Target sequence: MSKILTKLESLAGTQCSVLYSQGQSAFSTFPVEKSRYAKLAYQAFHHIFKHAHRVNTKYDEAHLQIGNERYICFQVAQECFYISLLPPKSDINKAQKVIRGAHKVLTKLHNSTAPT

Starting nanobody sequence: QVQLQESGGGLVQPGGSLRLSCAASGFTLSSYGMSWVRQAPGEGREWVSYISGRVGDTYYADSVKGRFTIARDNVKNTLYLLMDSLKSDDTAVYYCARHNFRATRGYFYFSTDVWGQGTQVTVSS

Folding the sequences together gives this model.
Amino acid sequence: MSKILTKLESLAGTQCSVLYSQGQSAFSTFPVEKSRYAKLAYQAFHHIFKHAHRVNTKYDEAHLQIGNERYICFQVAQECFYISLLPPKSDINKAQKVIRGAHKVLTKLHNSTAPT
Amino acid sequence: QVQLQESGGGLVQPGGSLRLSCAASGFTLSSYGMSWVRQAPGEGREWVSYISGRVGDTYYADSVKGRFTIARDNVKNTLYLLMDSLKSDDTAVYYCARHNFRATRGYFYFSTDVWGQGTQVTVSS
């Protein structure tokens, strides 16, 4: 498990996170009972960003609220999505700033999972 | 008083067809993005199909593309899922869901704020 992602979660105040690289989950800290929610969130974000590209909007960030849970997704690369679960009453602005500051680290992790 | 009520589930043989309905009350269906989401026994929820508000652009999961059609009737304020060529893998409880979508401060915000109670679809050989 990457210590870098654990540090990122602590600094951002996120409960758990996952990196989806080329449609496959990697470096997940979601517990088993929540893994199905991570997959549902990924599917939703994939379609949100697909819609955004169709209308030429250049946002690389999306938020999904499902019940009391908030998921934040950053599209780090075309096939790389970093998804974080925020606890209720989180400091959303802090999480956004911290995660955006880690873009280079997340890109390196994505590149490390790509086959040669 | 915002509510979604699914109906039209049942038992069908493989290769059969069903039409699911989702009656919306308390809001104008065409103003919101709407989804069908299913949950098979022992599985997590899986997104099936989405129709955008206003424009009505449709999207499908790869597993159902070409077999399922999402549609809406704005006069009846009802969402449909037309399911053809049903397979045993399609066995699940099917939920309709309302989404709220907006852009804010350089990001998209998307919420699922209303769920129906679900309707059972069983495809059995």
């Amino acid at each position: 498990m990457s210590k870098i992602l654990t540090k990122l979660e602590s600094l951002a105040g996120t409960q758990c996170s996952v990196l989806y690289s080329q449609g496959q989950s990697a470096f997940s800290t979601f517990p088993v009972e929540k893994s199905r929610y991570a997959k549902l969130a990924y599917q939703a974000f994939h379609h949100i960003f697909k819609h955004a590209h169709r209308v030429n909007t250049k946002y690389d960030e999306a938020h999904l609220q499902i019940g009391n849970e908030r998921y934040i997704c950053f599209q780090v690369a075309q096939e790389c999505f970093y998804i974080s679960l925020l606890p209720p009453k989180s400091d959303i602005n802090k999480a956004q700033k911290v995660i955006r500051g880690a873009h280079k680290v997340l890109t390196k992790l994505h590149n490390s999972t790509a086959p040669t | 008083q915002v509510q979604l009520q699914e109906s039209g589930g049942g038992l069908v043989q493989p290769g059969g067809s069903l039409r699911l309905s989702c009656a919306a009350s308390g809001f104008t269906l065409s103003s919101y993005g709407m989804s069908w989401v299913r949950q098979a026994p022992g599985e997590g929820r899986e997104w099936v199909s989405y129709i955008s508000g206003r424009v009505g652009d449709t999207y499908y999961a790869d597993s159902v593309k070409g077999r399922f059609t999402i549609a809406r009737d704005n006069v009846k304020n009802t969402l449909y899922l037309l399911m053809d060529s049903l397979k045993s893998d399609d066995t699940a409880v099917y939920y309709c869901a309302r989404h709220n979508f907006r852009a804010t401060r350089g990001y998209f915000y998307f919420s699922t704020d209303v769920w129906g109670q679900g309707t059972q679809v069983t495809v059995s050989s």

The target is a Roadblock/LC7 domain-containing protein from Neptunomonas. The site pairs a strand, Glu61 to Ile66, with a helical face bearing His47, Ile48 and His51 and a loop bearing Tyr59. In the starting binder, Phe108, Phe110 and Thr112 of the CDR3 loop form backbone hydrogen bonds with the strand, and both phenylalanines lie against target Ile48. Binder Trp47 meets target Gln43 and His47, and binder Asp57 forms a salt bridge with target Arg54.

Numbering is sequential along each chain and follows no antibody scheme; both chains have a Tyr59. All structures and binding effects are computed rather than measured, and may be mistaken. Each mutant is made from, and compared with, the best design so far, called the incumbent.

Mutant 1 has leucine in place of Phe101, phenylalanine in place of Tyr109 and serine in place of Thr112. Phe101 has no stable partner, Tyr109 rests on target Gln65 and Arg70, and Thr112 bonds to the Gln65 backbone. Predicted binding holds steady, and the starting design stays. Leu101 reaches target Ile48, Phe109 adds His63 and Ser112 keeps the backbone bond, while binder Ser111 loses its packing on Gln65. These changes may offset one another.

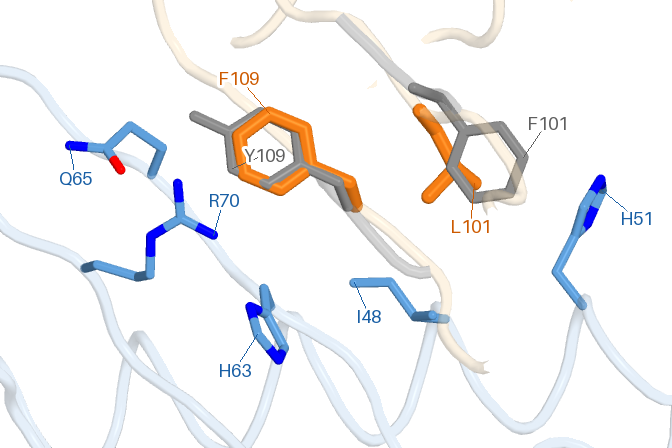
Phenylalanine in place of Tyr109 and leucine in place of Phe101, with old side chains gray, new ones orange, and target Ile48, His51, His63, Gln65 and Arg70 blue. Only one of the repeated predictions is pictured each time, with dashes for its possible hydrogen bonds; the text goes by what most predictions agree on, which may be fewer bonds.

Mutant 2 has glycine in place of Val55, phenylalanine in place of Tyr109, leucine in place of Phe110 and serine in place of Thr112. Val55, in CDR2, lacks a lasting contact; the others line the target strand, where Phe110 touches Leu64 as well as helical Ile48. The model suggests that affinity is higher than before, and all four mutations are carried forward. Leu110 preserves the packing and backbone bonds, Phe109 adds target His63, and Gly55 remains unengaged. Since mutant 1 shares the changes at 109 and 112, Gly55 or Leu110 may be responsible, though the contacts do not show how.

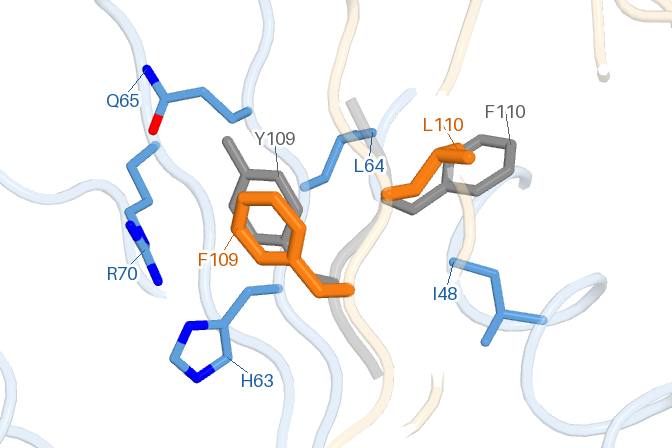
Leucine in place of Phe110 and phenylalanine in place of Tyr109, with target Ile48, His63, Leu64, Gln65 and Arg70.

Mutant 3 has leucine in place of Gly106, a CDR3 residue that grazes target Tyr59 and Glu61. Relative to the incumbent, predicted binding deteriorates. Leucine makes the same marginal contacts. Elsewhere, binder Ser111 and Ser112 gain contacts with target Gln65 and Gly67, but Phe101 leaves target Ile48. Replacing a flexible glycine may rearrange this loop unfavorably.

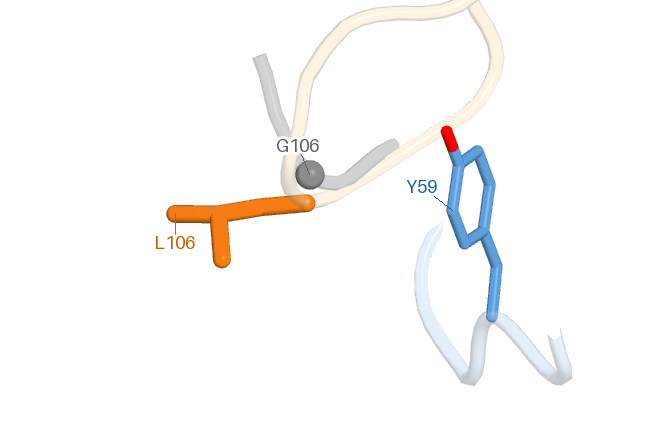
Leucine in place of Gly106, with target Tyr59.

Mutant 4 has asparagine in place of Tyr107, tyrosine in place of both Phe109 and Leu110, and methionine in place of Ser112. Tyr107 lies on target Glu61 and His63, and the others follow the strand to Gln65. Modelled recognition of the target is much poorer, and no reliable bound arrangement emerges. Lost aromatic packing at 107 or added bulk at 110 and 112 could disturb the strand pairing.

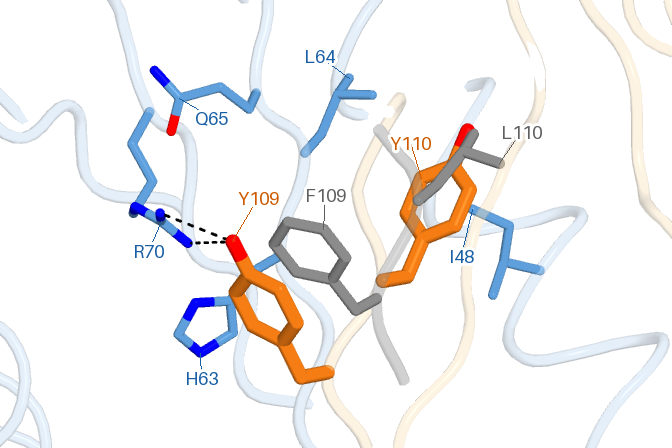
Tyrosine in place of Leu110 and Phe109, with target Ile48, His63, Leu64, Gln65 and Arg70.

Mutant 5 has asparagine in place of both binder Tyr59 and Tyr107, and methionine in place of Thr104. The first tyrosine, in CDR2, contacts target His47 and His51, the second covers Glu61 and His63, and Thr104 brushes target Tyr59. The computed verdict is strongly detrimental. The complex is too uncertain to assign contacts, but small polar asparagines probably cannot replace the broad surfaces of two rings.

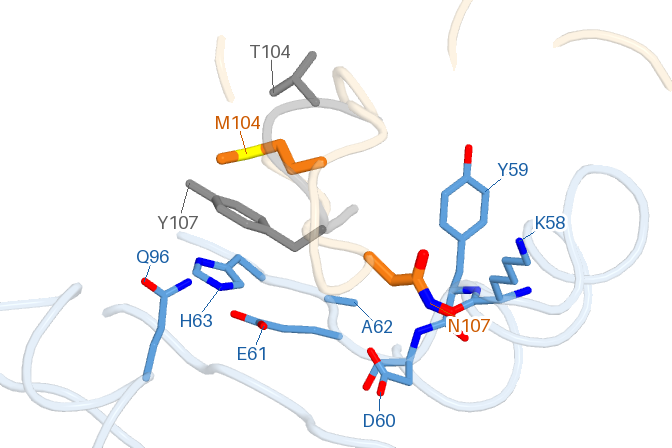
Asparagine in place of Tyr107 and methionine in place of Thr104, with target Tyr59, Glu61 and His63.

Mutant 6 restores threonine in place of Ser112, which pairs with the backbone of target Gln65. This yields a binder predicted to be equivalent to the incumbent, so serine stays. Threonine makes the same main-chain bond, which likely explains why its extra methyl group matters little.

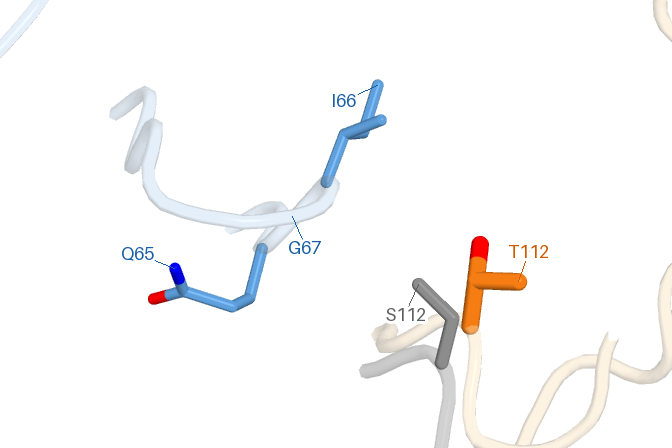
Threonine in place of Ser112, with target Gln65, Ile66 and Gly67.

Mutant 7 has leucine in place of Phe101, which in the incumbent leans on target Ile48. Computed binding holds steady, and the mutation is not kept. Leucine also reaches Ile48, suggesting that either hydrophobic side chain serves. New framework contacts, including a salt bridge from binder Glu46 to target Arg36, accompany the loss of Phe108 packing against target Phe49.

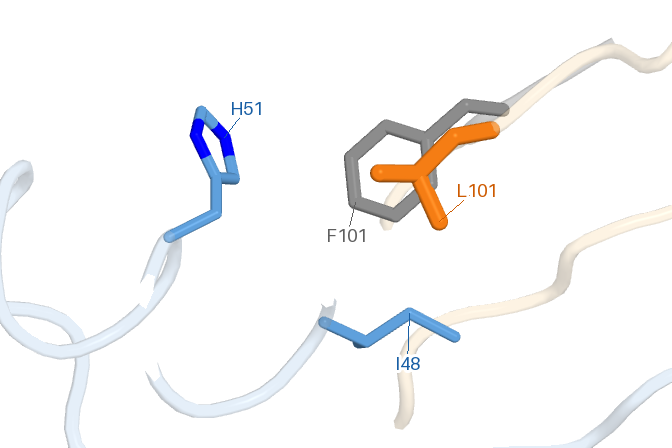
Leucine in place of Phe101, with target Ile48 and His51.

Mutant 8 has glycine in place of Ser52, aspartate in place of Ala103 and tyrosine in place of Phe109. Ser52 has no regular partner, Ala103 skims target Tyr59, and Phe109 covers His63, Gln65 and Arg70. The model suggests higher affinity, and this mutant becomes the incumbent. Asp103 packs against target Tyr59 and hydrogen-bonds to it, whereas Gly52 stays unengaged and Tyr109 gives up His63. A carboxylate suits a tyrosine hydroxyl, making Asp103 a plausible cause, although it is not tested alone.

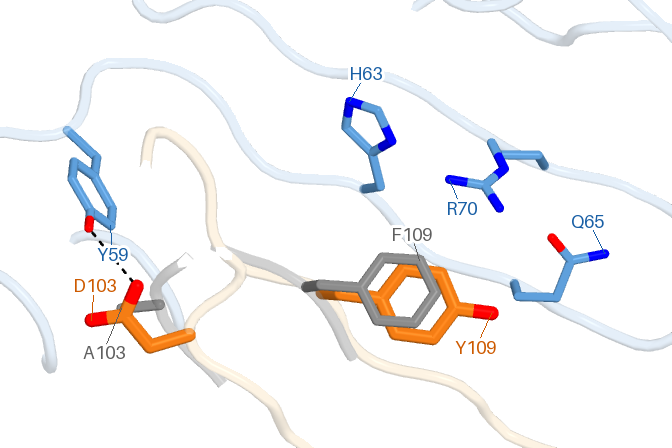
Tyrosine in place of Phe109 and aspartate in place of Ala103, with target Tyr59, His63, Gln65 and Arg70.

Mutant 9 has proline in place of Asp103, the partner of target Tyr59, and tryptophan in place of Tyr109, which lies on Gln65 and Arg70. Relative to the incumbent, predicted binding deteriorates sharply, leaving no dependable placement. Proline removes the carboxylate and constrains the loop, and tryptophan may be too large for its position.

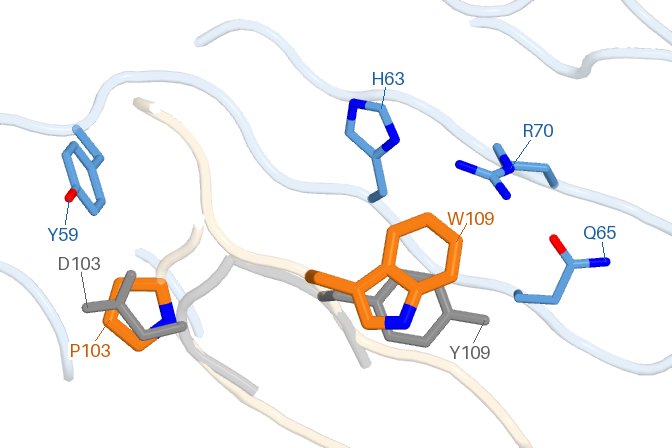
Tryptophan in place of Tyr109 and proline in place of Asp103, with target Tyr59, His63, Gln65 and Arg70.

Mutant 10 has asparagine in place of binder Tyr59, tyrosine in place of Gly106, threonine in place of Phe108 and tryptophan in place of Ser112. Binder Tyr59 touches target His47, while the Gly106 and Ser112 backbones bond to target Tyr59 and Gln65. Phe108 sits among target Ile48, Ala52, Thr57 and Tyr59. Modelled recognition is far poorer, and the binding geometry is unresolved. Threonine probably cannot fill the space left by Phe108, but any of the four mutations could contribute.

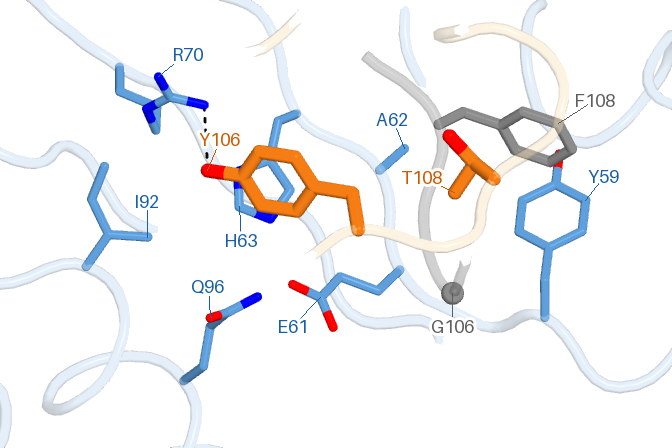
Threonine in place of Phe108 and tyrosine in place of Gly106, with target Tyr59, Glu61, Ala62 and His63.

Mutant 11 has threonine in place of Ser111, which lightly touches target Gln65, and asparagine in place of Ser112, which bonds to that residue's backbone. The predicted effect is severely detrimental. The binder shifts and Asn112 only grazes Gln65 and Ile66, although Tyr109 gains a hydrogen bond to target Arg70. The lost backbone bond suggests that this end of the pairing frays.

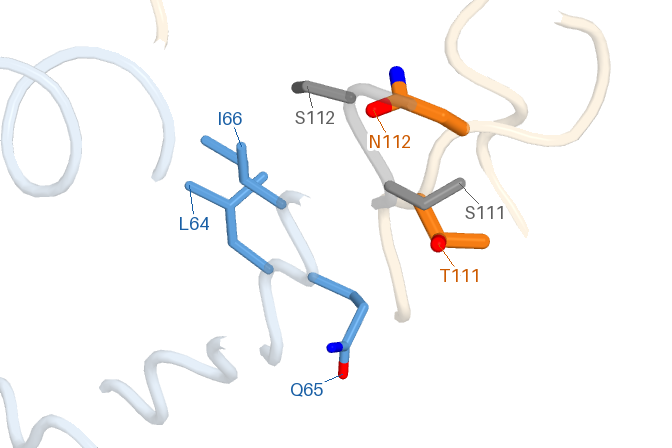
Asparagine in place of Ser112 and threonine in place of Ser111, with target Leu64, Gln65 and Ile66.

Mutant 12 has leucine in place of Phe101, now against target Ile48 and His51, and phenylalanine in place of Tyr109, against Gln65 and Arg70. The pair yields a binder predicted to be tighter, and both mutations are retained. Leu101 keeps only His51, while Phe109 adds target His63 and Leu64. Binder Phe108 gains target His51 and Val55 but loses its backbone bond to Glu61. Broader packing may explain the gain, which appears to depend on context, since mutant 1 includes the same pair without benefit.

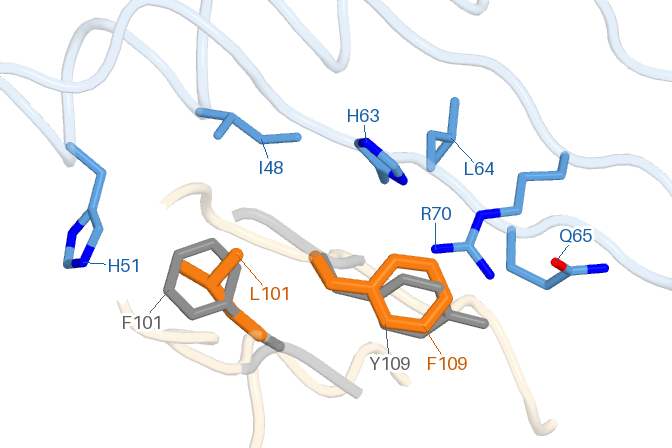
Phenylalanine in place of Tyr109 and leucine in place of Phe101, with target Ile48, His51, His63, Leu64, Gln65 and Arg70.

Mutant 13 has glycine in place of binder Tyr59, which contacts target His47, and tyrosine in place of Leu110, which contacts Ile48 and Leu64. Computed binding deteriorates greatly versus the incumbent. Tyr110 retains the leucine's contacts, but Gly59 loses His47 and the binder moves. Trp47 loses its bond to target Gln43, and Phe108 leaves His51 and Val55. The missing CDR2 ring, or a polar hydroxyl in a hydrophobic spot, could drive the shift.

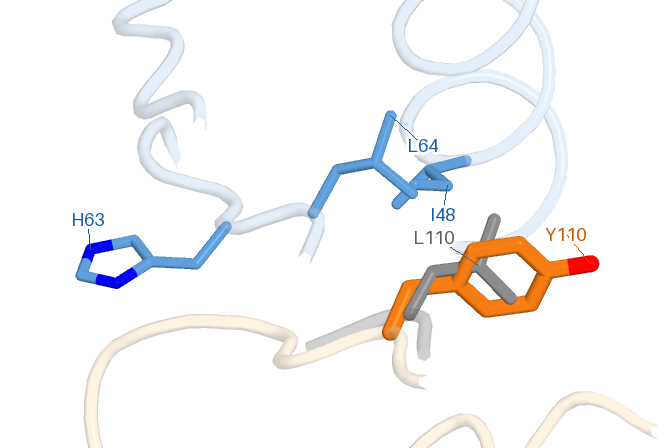
Tyrosine in place of Leu110, with target Ile48, His63 and Leu64.

Mutant 14 has leucine in place of binder Tyr59, beside target His47, and methionine in place of Gly106, whose backbone bonds to target Tyr59. Predicted recognition is much poorer, with no trustworthy complex. Hydrophobicity alone may not replace an aromatic ring against histidine, although Met106 could also be at fault.

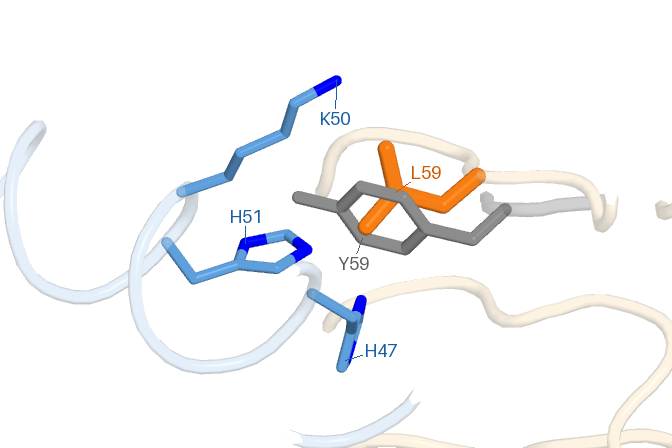
Leucine in place of binder Tyr59, with target His47, Lys50 and His51.

Mutant 15 has serine in place of Tyr50, glutamine in place of Arg105 and tyrosine in place of Ser111. Tyr50, in CDR2, rests on target His47, and the other two skim target Tyr59 and Gln65. The computed verdict is detrimental. Gln105 and Tyr111 remain peripheral, while Ser50 loses His47. The binder repositions, with Trp47 trading target Gln43 and Ala44 for Tyr37 and Ile66, so Tyr50 may help seat it on the helix.

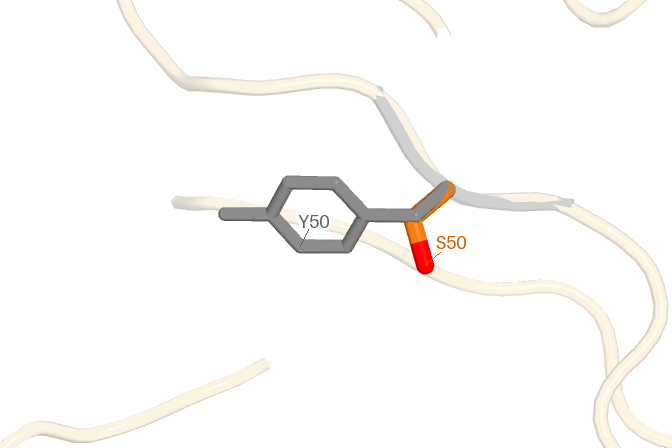
Serine in place of Tyr50, with the old binder laid onto the new pose and no target residue near enough to draw.

Mutant 16 has leucine in place of Gly106, whose backbone in this incumbent bonds to target Tyr59. The model suggests that affinity rises, and the mutation is kept. Leu106 only brushes that tyrosine, and Phe108 loses target Val55. In the framework, however, Val37 meets target Leu40, and Arg45 lies on Tyr37 and pairs with the Arg36 backbone. The benefit therefore seems indirect. The same mutation is unfavorable in mutant 3, which lacks Gly52, Leu101 and Asp103, so its effect appears to depend on that background.

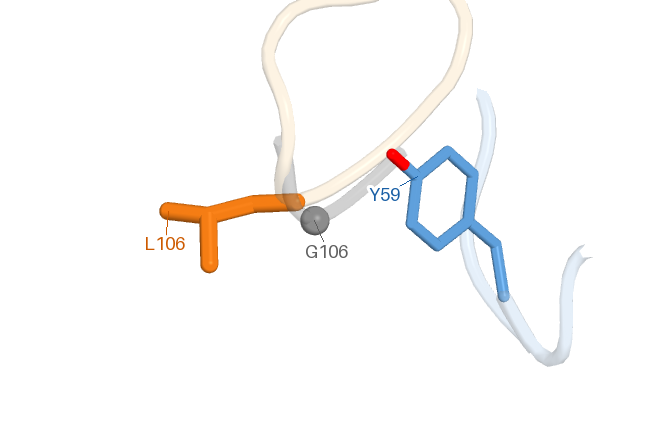
Leucine in place of Gly106, with target Tyr59.

Mutant 17 has aspartate in place of Tyr50, phenylalanine in place of Tyr107 and tyrosine in place of Leu110. Tyr50 touches target His47, Tyr107 touches Glu61 and His63, and Leu110 touches Ile48 and Leu64. Relative to the incumbent, predicted binding deteriorates steeply, and new contacts cannot be assigned reliably. Losing the ring at 50 and adding a hydroxyl group at 110 are plausible causes, but the change at 107 cannot be excluded.

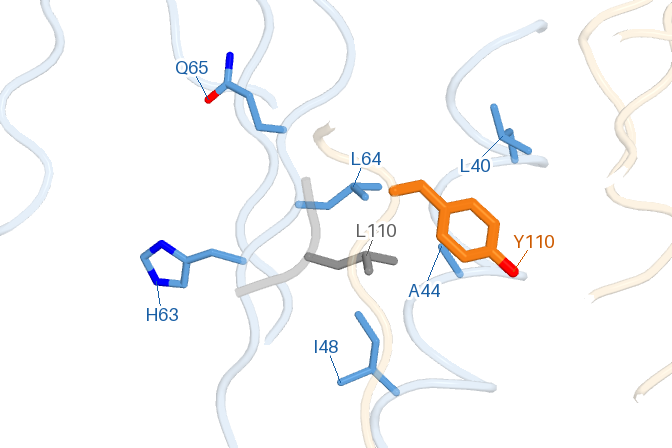
Tyrosine in place of Leu110, laid onto the earlier design's pose, with target Leu40, Ala44, Ile48 and Leu64.

The best design overall is mutant 16: QVQLQESGGGLVQPGGSLRLSCAASGFTLSSYGMSWVRQAPGEGREWVSYIGGRGGDTYYADSVKGRFTIARDNVKNTLYLLMDSLKSDDTAVYYCARHNLRDTRLYFFLSSDVWGQGTQVTVSS

It differs from the start by Gly52, Gly55, Leu101, Asp103, Leu106, Phe109, Leu110 and Ser112. Its predicted binding is far better than that of the starting design, and its interface is modelled with moderate confidence.

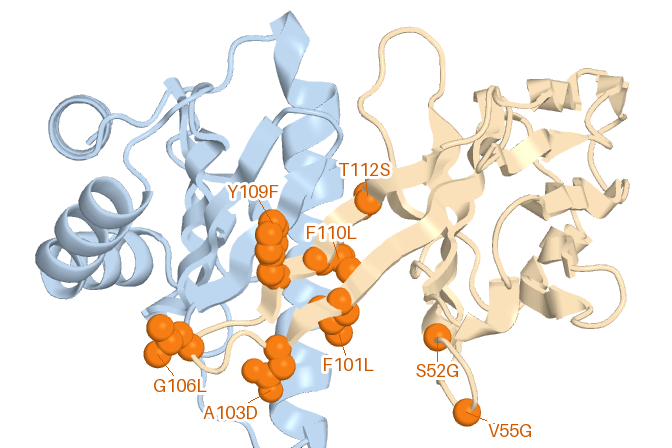
The whole final complex, with the target pale blue, the binder pale orange and side chains that differ from the start as orange spheres.

The predictions favor a binder whose CDR3 pairs with the backbone of target His63 and Gln65 through positions 108, 110 and 112. The favored side chains are tyrosine at 107, phenylalanine at 108 between helix and loop, leucine at 110 against target Ile48 and Leu64, and a small serine or threonine at 112. Position 109 accepts phenylalanine or tyrosine, 101 accepts leucine or phenylalanine, and aspartate at 103 offers target Tyr59 a hydrogen bond. Leucine at 106 helps only in a suitable background. On the helical face, the predictions favor binder Tyr50 and Tyr59 against target His47, Asp57 opposite target Arg54, and framework contacts from target Arg36 to Gln43.

They disfavor replacing binder Tyr50, Tyr59, Tyr107 or Phe108, and introducing proline at 103, tryptophan at 109, tyrosine at 110 or side chains larger than threonine at 112. These cautions come from combined mutations, so the cost of each alone remains uncertain.